Interviewer: What is the target, and where is its site?

Designer: It is a protein from Nitrososphaerota incertae sedis containing a ParE-like toxin domain of the type II toxin-antitoxin family. The site covers its N-terminal strand and neighbouring helices. A structure prediction model supplies every structure and binding outcome here, so none is a measurement.

Interviewer: The target sequence is: MWDADFDNLFRRQYKRLDSQLQKRVDDAVAEIVGSEDPTKLGEQKRGHLKHFYAYDLGRQYRIIYNISYNTKTIIFSNVGSHKQVYGKD

The starting binder, a 122-residue nanobody, is: QVQLQESGGGLVQPGGSLTLSCAASGYTEDIYRYGWFRQAPGKENEGVAAIYTIANVTTYADSVKGRFTISRDNAKDTVYLRMNSLKPEDTAIYYCASRSYESGSDEPTDYWGQGTQVTVSS

Predicted structure:
């Protein structure tokens, strides 16, 4: 069983979602935290973000998380649409 | 600052039930996780159950799944641990903890209660 931690940005993004998406996020967080291997639930990102995973919520929305094995903690960084989550660098 | 006060501990027979309460006061608006932890004599502190305010998610240690239920009363800033089918192995000091971001900090802060003793003995 994994512990969870939520970045301040994730909290703000979550509050902006409609209620249907918030429910999808609630279910996804529960699934990730309760999994034996949370790396199998998301697509691993590339490049400088290679330590992050993206869980597909549908409607082009996703959760960005990483895994701290030292503390056995799932760290939820972002949630939102593709543009809101990945940005343009 | 967050202050936490546990109550409801006591002596109970094996197979019995007990409900712990944790009342939060102070700056509770940014709390995103409440947890129950326990420490038995000679053992390390272990997580028992957690409830997340952001995602409305509950989690449990394997040793208590199906017997313990964590819940929260949003209006009262109070978290409960309902413990059923209690075993001698559940004997411990139970601590309530909260996790939040404080103003001006990028890292979360934990606050702990004083603990309440639960003793399961025949």
């Amino acid at each position: 069983m994994w512990d969870a931690d939520f970045d301040n940005l994730f909290r703000r993004q979550y509050k902006r979602l409609d209620s249907q998406l918030q429910k999808r996020v609630d279910d996804a967080v529960a699934e990730i935290v309760g999994s034996e291997d949370p790396t199998k639930l998301g697509e691993q990102k590339r490049g400088h973000l290679k330590h992050f995973y993206a869980y597909d919520l549908g409607r082009q929305y996703r959760i960005i998380y990483n895994i701290s094995y030292n503390t056995k903690t799932i760290i939820f960084s972002n949630v939102g649409s593709h543009k809101q989550v990945y940005g343009k660098d | 600052q967050v202050q936490l006060q546990e109550s409801g501990g006591g002596l109970v027979q094996p197979g019995g039930s007990l409900t712990l309460s944790c009342a939060a006061s102070g700056y509770t608006e940014d709390i995103y996780r409440y947890g129950w932890f326990r420490q038995a004599p000679g053992k390390e502190n272990e997580g028992v159950a957690a409830i997340y305010t952001i995602a409305n998610v509950t989690t449990y240690a394997d040793s208590v799944k199906g017997r313990f239920t964590i819940s929260r009363d949003n209006a009262k800033d109070t978290v409960y641990l309902r413990m059923n089918s209690l075993k001698p192995e559940d004997t411990a000091i139970y601590y309530c903890a909260s996790r939040s971001y404080e103003s001006g900090s990028d890292e979360p802060t934990d606050y702990w209660g004083q603990g309440t003793q639960v003793t399961v003995s025949s």

Numbering runs sequentially along each chain, with no antibody scheme. What happens with A55→R and V57→K in the binder's CDR2 loop?

Designer: The predicted effect is negative. Both substitutions replace small hydrophobic side chains with long, positive ones. Neither the start nor this mutant is placed reliably on the target, so contacts cannot explain the result. The start remains the parent sequence, meaning the best design so far, on which each mutant is built and against which it is judged.

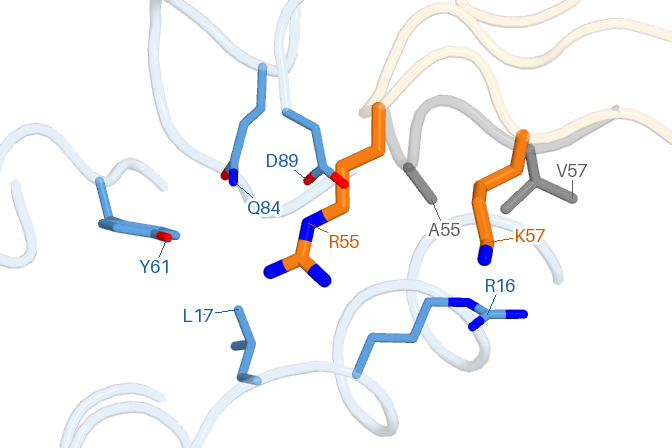
A55→R and V57→K, with the old binder laid onto the new pose, showing old side chains in gray, new ones in orange and target R16, L17, Y61, Q84 and D89 in blue. Here and below, any dashes link polar atoms that lie close in one sampled model; a bond that most other predictions lack is treated as absent in the text.

Interviewer: What about P108→V in CDR3?

Designer: Computed binding goes down. Valine frees the backbone from proline's ring, but there is still no dependable pose to interpret. Proline stays.

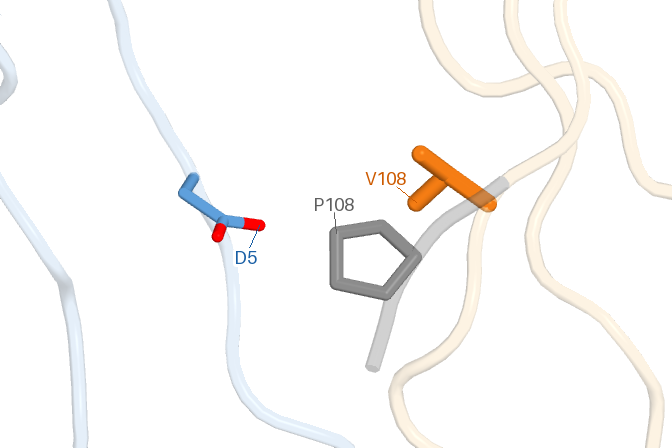
P108→V beside target D5.

Interviewer: And T59→I in CDR2?

Designer: This mutant is less likely to bind, by the model. Isoleucine keeps threonine's branching and gives up its hydroxyl. The binder's placement remains uncertain, leaving the cause open, and the substitution is dropped.

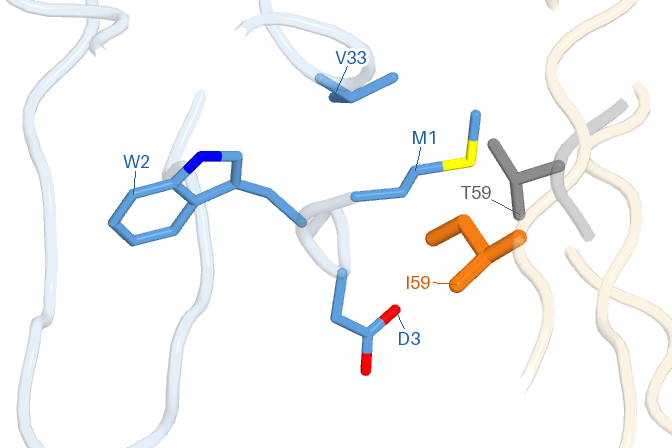
T59→I with target M1, W2, D3 and V33.

Interviewer: What does A55→V do?

Designer: The modelled interaction gets much stronger. The binder now has a well-defined pose, with V55 resting against target F6 on the strand and Y14 on a helix. Valine's extra methyl groups probably fill a hydrophobic space by these rings that alanine leaves empty. This mutant becomes the parent sequence.

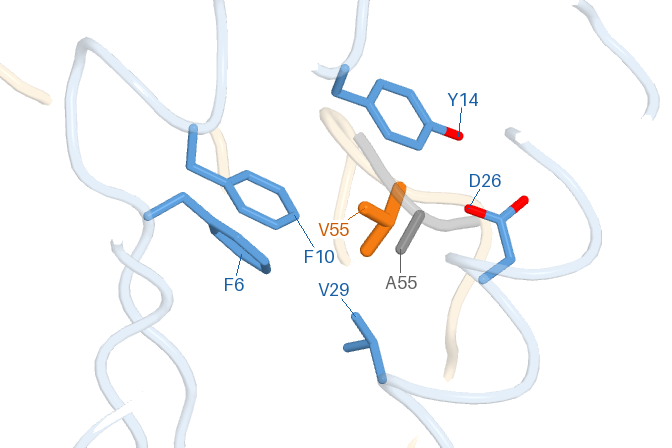
A55→V among target F6, F10, Y14, D26 and V29.

Interviewer: How does V55→T compare?

Designer: It is predicted to weaken binding greatly. Where valine lies against target F6 and Y14, threonine leaves the binder without a reliable pose. The two side chains have nearly the same shape, which suggests that the trouble is putting a polar hydroxyl among aromatic rings. Valine stays.

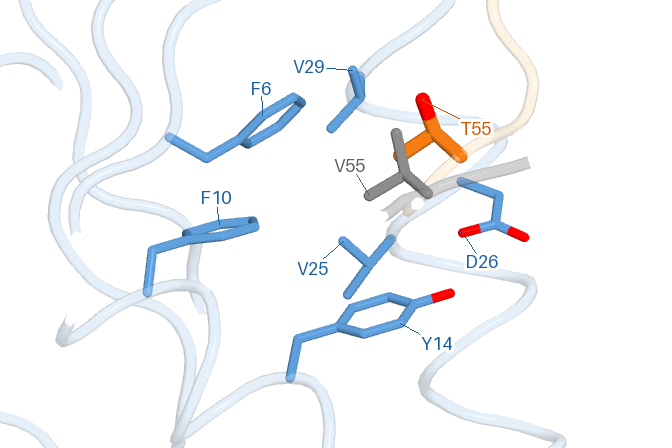
V55→T among target F6, F10, Y14, V25, D26 and V29.

Interviewer: Suppose N56→L in CDR2 comes with D106→Y in CDR3?

Designer: The pair has a negative predicted effect. Binder position 56 hydrogen-bonds to target D26 through its backbone, and leucine preserves that bond. Position 106 has no lasting target contact in either form. The contacts don't explain the decline, and neither substitution is kept.

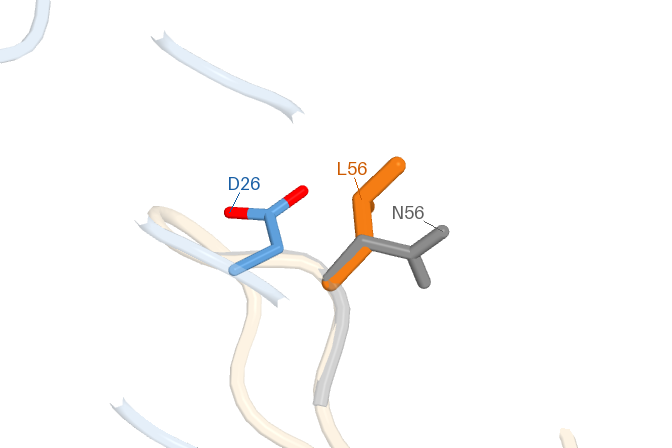
N56→L beside target D26.

Interviewer: What follows from R99→D in CDR3?

Designer: Computed binding goes down sharply. Binder R99 forms salt bridges with D3 and D5 on the target strand, whereas aspartate holds no steady contact. The binder also loses hydrogen bonds from Y32 to target D5 and from Y52 to target D3. Its R33 gains contact with target D3 and the A4 backbone, and its Y101 bonds to D5, without making up the loss. An acid facing an acidic strand is probably repelled, so the parent sequence stands.

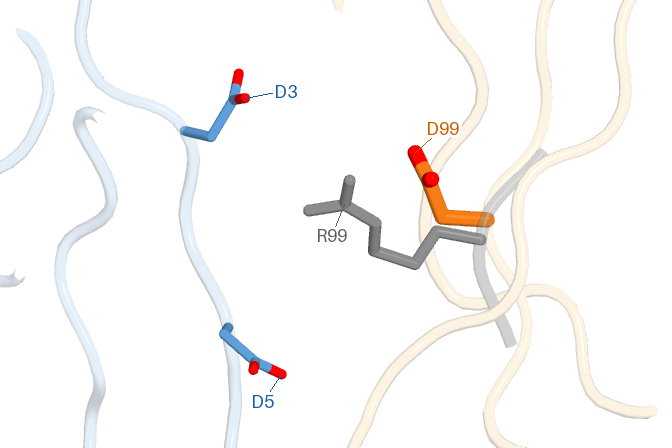
R99→D with target D3 and D5.

Interviewer: And Y52→F in CDR2 together with R99→L?

Designer: Computed binding is essentially unchanged. Phenylalanine still lies against target A4 and F6, but lacks the hydroxyl that bonds to D3 and the A4 backbone. Leucine gives up the salt bridges and only grazes D3. Meanwhile, binder Y101 replaces Y32 as a hydrogen-bond partner of target D5.

So those salt bridges seem dispensable in this combination, which supports the idea that aspartate does harm through its charge. Neither substitution is carried forward.

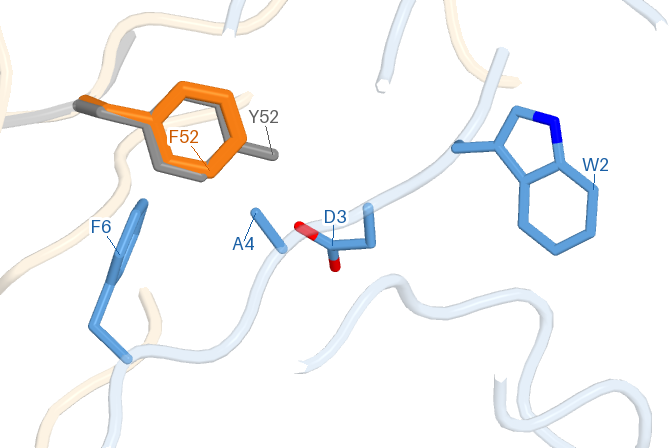
Y52→F with target W2, D3, A4 and F6.

Interviewer: What about R99→K alone?

Designer: It is predicted to strengthen binding. Lysine retains the salt bridges to target D3 and D5 and also nestles against D3. Its slimmer tip may fit by these acids more easily than arginine's broad guanidinium group. K99 joins V55 in the parent sequence.

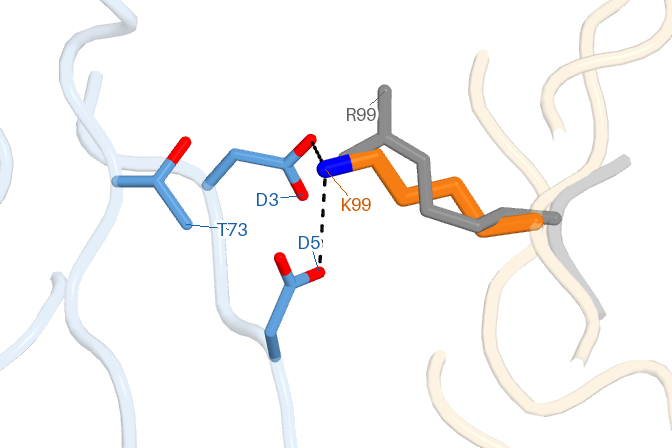
R99→K with target D3, D5 and T73.

Interviewer: How does G104→D in CDR3 fare?

Designer: The predicted effect is neutral. Neither glycine nor aspartate engages the target consistently, so the added charge presumably has little to act on. The parent sequence keeps glycine.

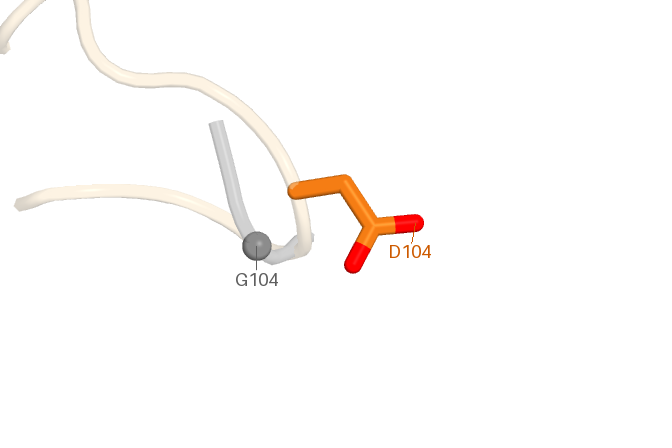
G104→D, with no target residue near enough to be drawn.

Interviewer: Take N56→R and T59→F, both in CDR2. What happens?

Designer: By the model, this mutant is far less likely to bind. Arginine keeps the backbone hydrogen bond to target D26 and adds a salt bridge to it. Phenylalanine keeps threonine's contacts with target M1 and V33 and reaches A30 too.

Between those positions, however, binder V55 trades target F10 for V29, and binder V57 loses V29. The larger side chains may shift the loop out of its hydrophobic seat, though neither can be blamed alone. Both are left behind, despite their added contacts.

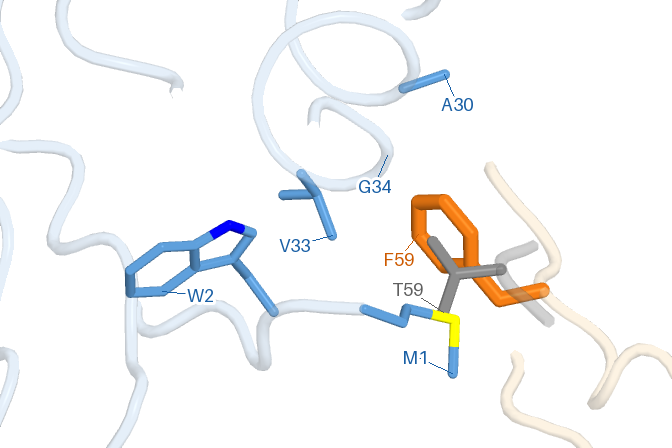
T59→F with target M1, W2, A30, V33 and G34.

Interviewer: What comes of Y32→F in CDR1 with D110→E in CDR3?

Designer: Computed binding goes up. Phenylalanine loses tyrosine's hydrogen bond to target D5 while its ring stays against D5 and F6. Binder D110 has no steady contact, and the longer glutamate comes near target D3, a like charge. Neither change looks favorable on its face, so the contacts don't account for the gain, and the credit belongs to the pair. Both enter the parent sequence.

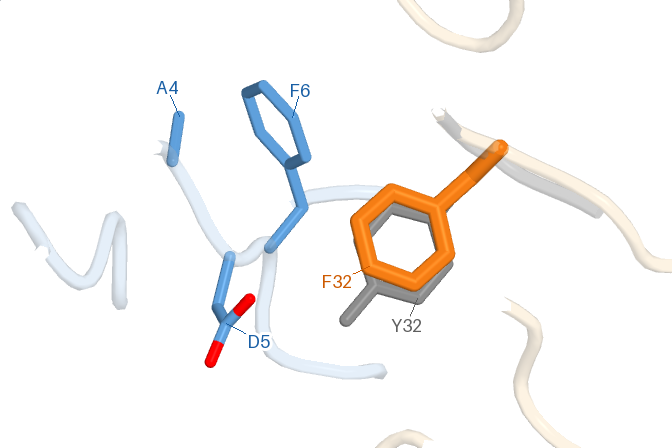
Y32→F with target A4, D5 and F6.

Interviewer: And I54→Y in CDR2?

Designer: The modelled interaction gets weaker. Isoleucine sits against target F6 and R11. Tyrosine lies along R11 and Y14 and hydrogen-bonds to the R11 backbone, but it leaves F6, and neighbouring binder V55 loses target F10. The bulky ring probably disturbs the fit against the aromatic patch. Isoleucine is retained.

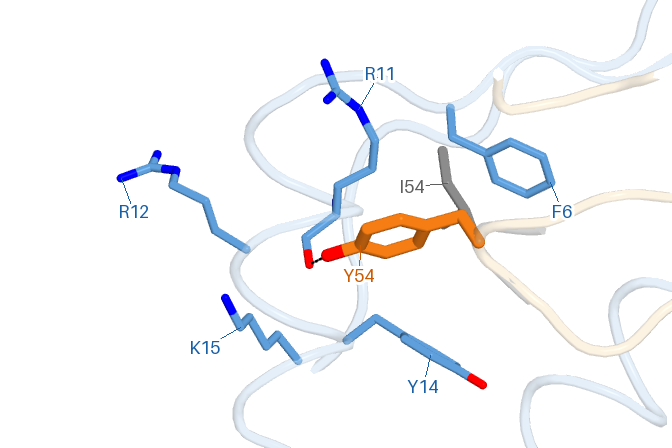
I54→Y with target F6, R11, R12, Y14 and K15.

Interviewer: What is the result of T59→S with D106→T?

Designer: The mutant is about as likely to bind as the parent sequence, by the model. Serine, lacking threonine's methyl group, only brushes target M1 and V33. At binder position 106, a faint contact with target N8 disappears. Close packing at 59 thus appears to matter little in this pairing. Neither substitution is adopted.

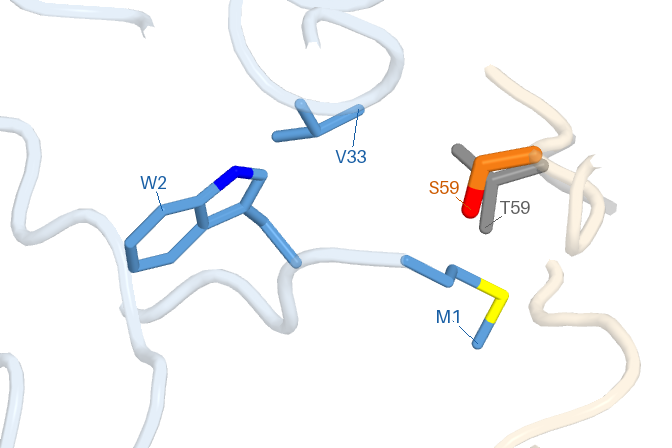
T59→S with target M1, W2 and V33.

Interviewer: What if F32→Y and K99→R restore those starting residues?

Designer: Together they are predicted to weaken binding. Tyrosine touches target F6 but loses phenylalanine's contact with D5, and arginine bridges only to D3, where lysine reaches D5 as well. Binder Y101 gains a hydrogen bond to D5, apparently too little to compensate. This agrees with the earlier preference for lysine, but doesn't isolate position 32. F32 and K99 stay.

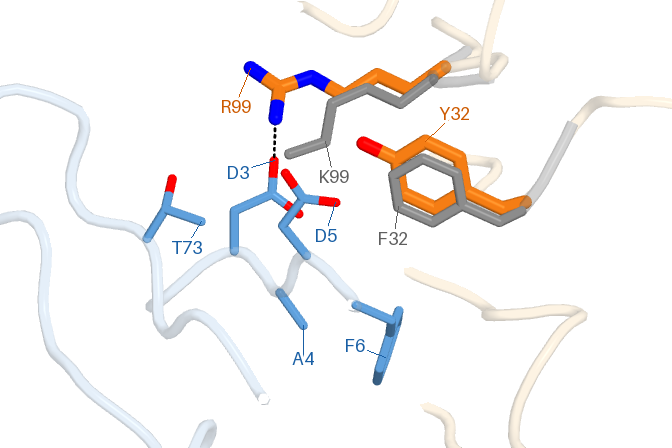
K99→R and F32→Y with target D3, A4, D5, F6 and T73.

Interviewer: How about P108→V and T109→V in CDR3?

Designer: The modelled interaction holds roughly level. Valine at 108 skims target D5 just as proline does, and 109 has no stable contact either way. Binder D106 now hydrogen-bonds to the backbone of target N8 but also presses against the like-charged D7, while binder E110 moves away from target D3. These shifts may offset each other, and the parent sequence is unchanged.

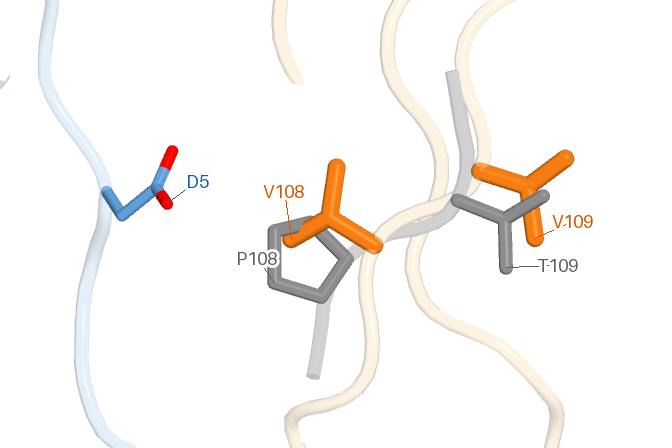
P108→V and T109→V with target D5.

Interviewer: And T59→I combined with P108→S?

Designer: There is no appreciable change in computed binding. Isoleucine adds target A30 to the contacts with M1 and V33, and serine turns a glancing contact with target D5 into a hydrogen bond. Binder K99 also bonds to the target's A4 backbone, and binder D106 forms a salt bridge with target R11. Why these additions bring no gain is unclear. The pair is not kept.

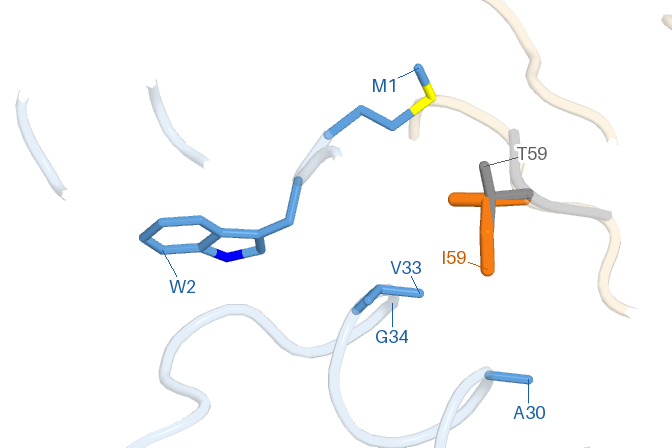
T59→I with target M1, W2, A30, V33 and G34.

Interviewer: What does V55→E do?

Designer: The predicted effect is strongly negative. Valine is tucked against target F6, F10 and Y14, and with glutamate the binder can no longer be placed with confidence. Burying a charge among those rings is probably costly, in keeping with the result for polar threonine. Valine remains.

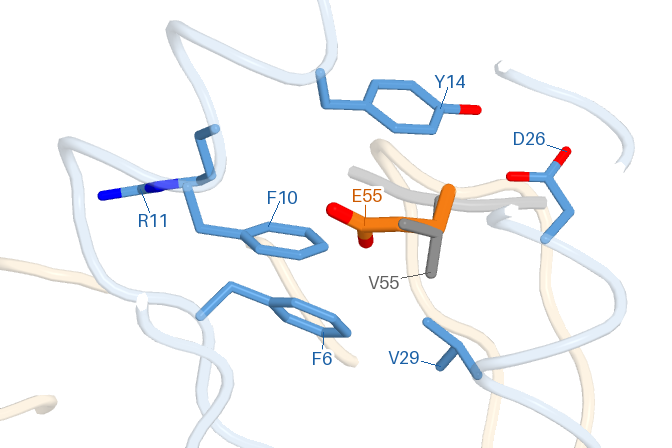
V55→E among target F6, F10, R11, Y14, D26 and V29.

Interviewer: Which design comes out best overall?

Designer: The one carrying Y32→F, A55→V, R99→K and D110→E. By the model, it is far more likely to bind than the start, and its interface is confidently predicted.

Its sequence is: QVQLQESGGGLVQPGGSLTLSCAASGYTEDIFRYGWFRQAPGKENEGVAAIYTIVNVTTYADSVKGRFTISRDNAKDTVYLRMNSLKPEDTAIYYCASKSYESGSDEPTEYWGQGTQVTVSS

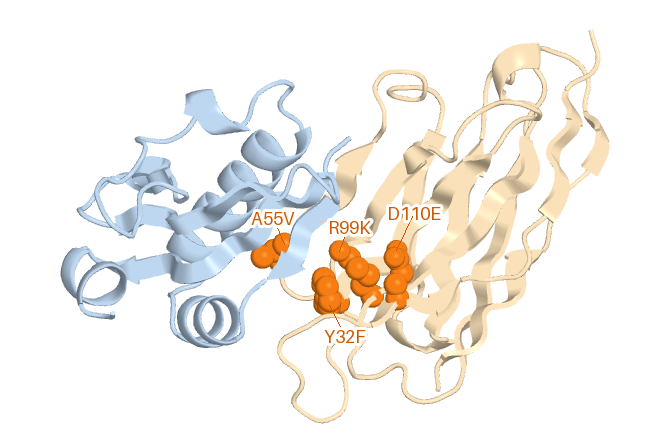
The whole final complex, with the target in pale blue, the binder in pale orange and side chains that differ from the start as orange spheres.

Interviewer: So what does this target want from a binder?

Designer: The predictions favor compact hydrophobic side chains in CDR2, above all valine at 55 against target F6, F10 and Y14. Beside it, binder I54 covers target F6 and R11, the backbone of N56 bonds to target D26, and V57 rests on target D26, V29 and A30. Binder T59 meets target M1 and V33, where extra contact shows no benefit.

Along the target's acidic strand, they favor lysine at binder position 99, pairing with D3 and D5, while binder R33 also bridges to D3. The binder's aromatic F32, Y52 and Y101 line the same strand, with F32 favored in company with E110.

They argue against a polar or charged residue at 55, an acid at 99, and bulky CDR2 substitutions such as tyrosine at 54 or arginine at 56 paired with phenylalanine at 59. Keeping V55 seated in the aromatic patch appears to matter more to predicted binding than adding contacts around it.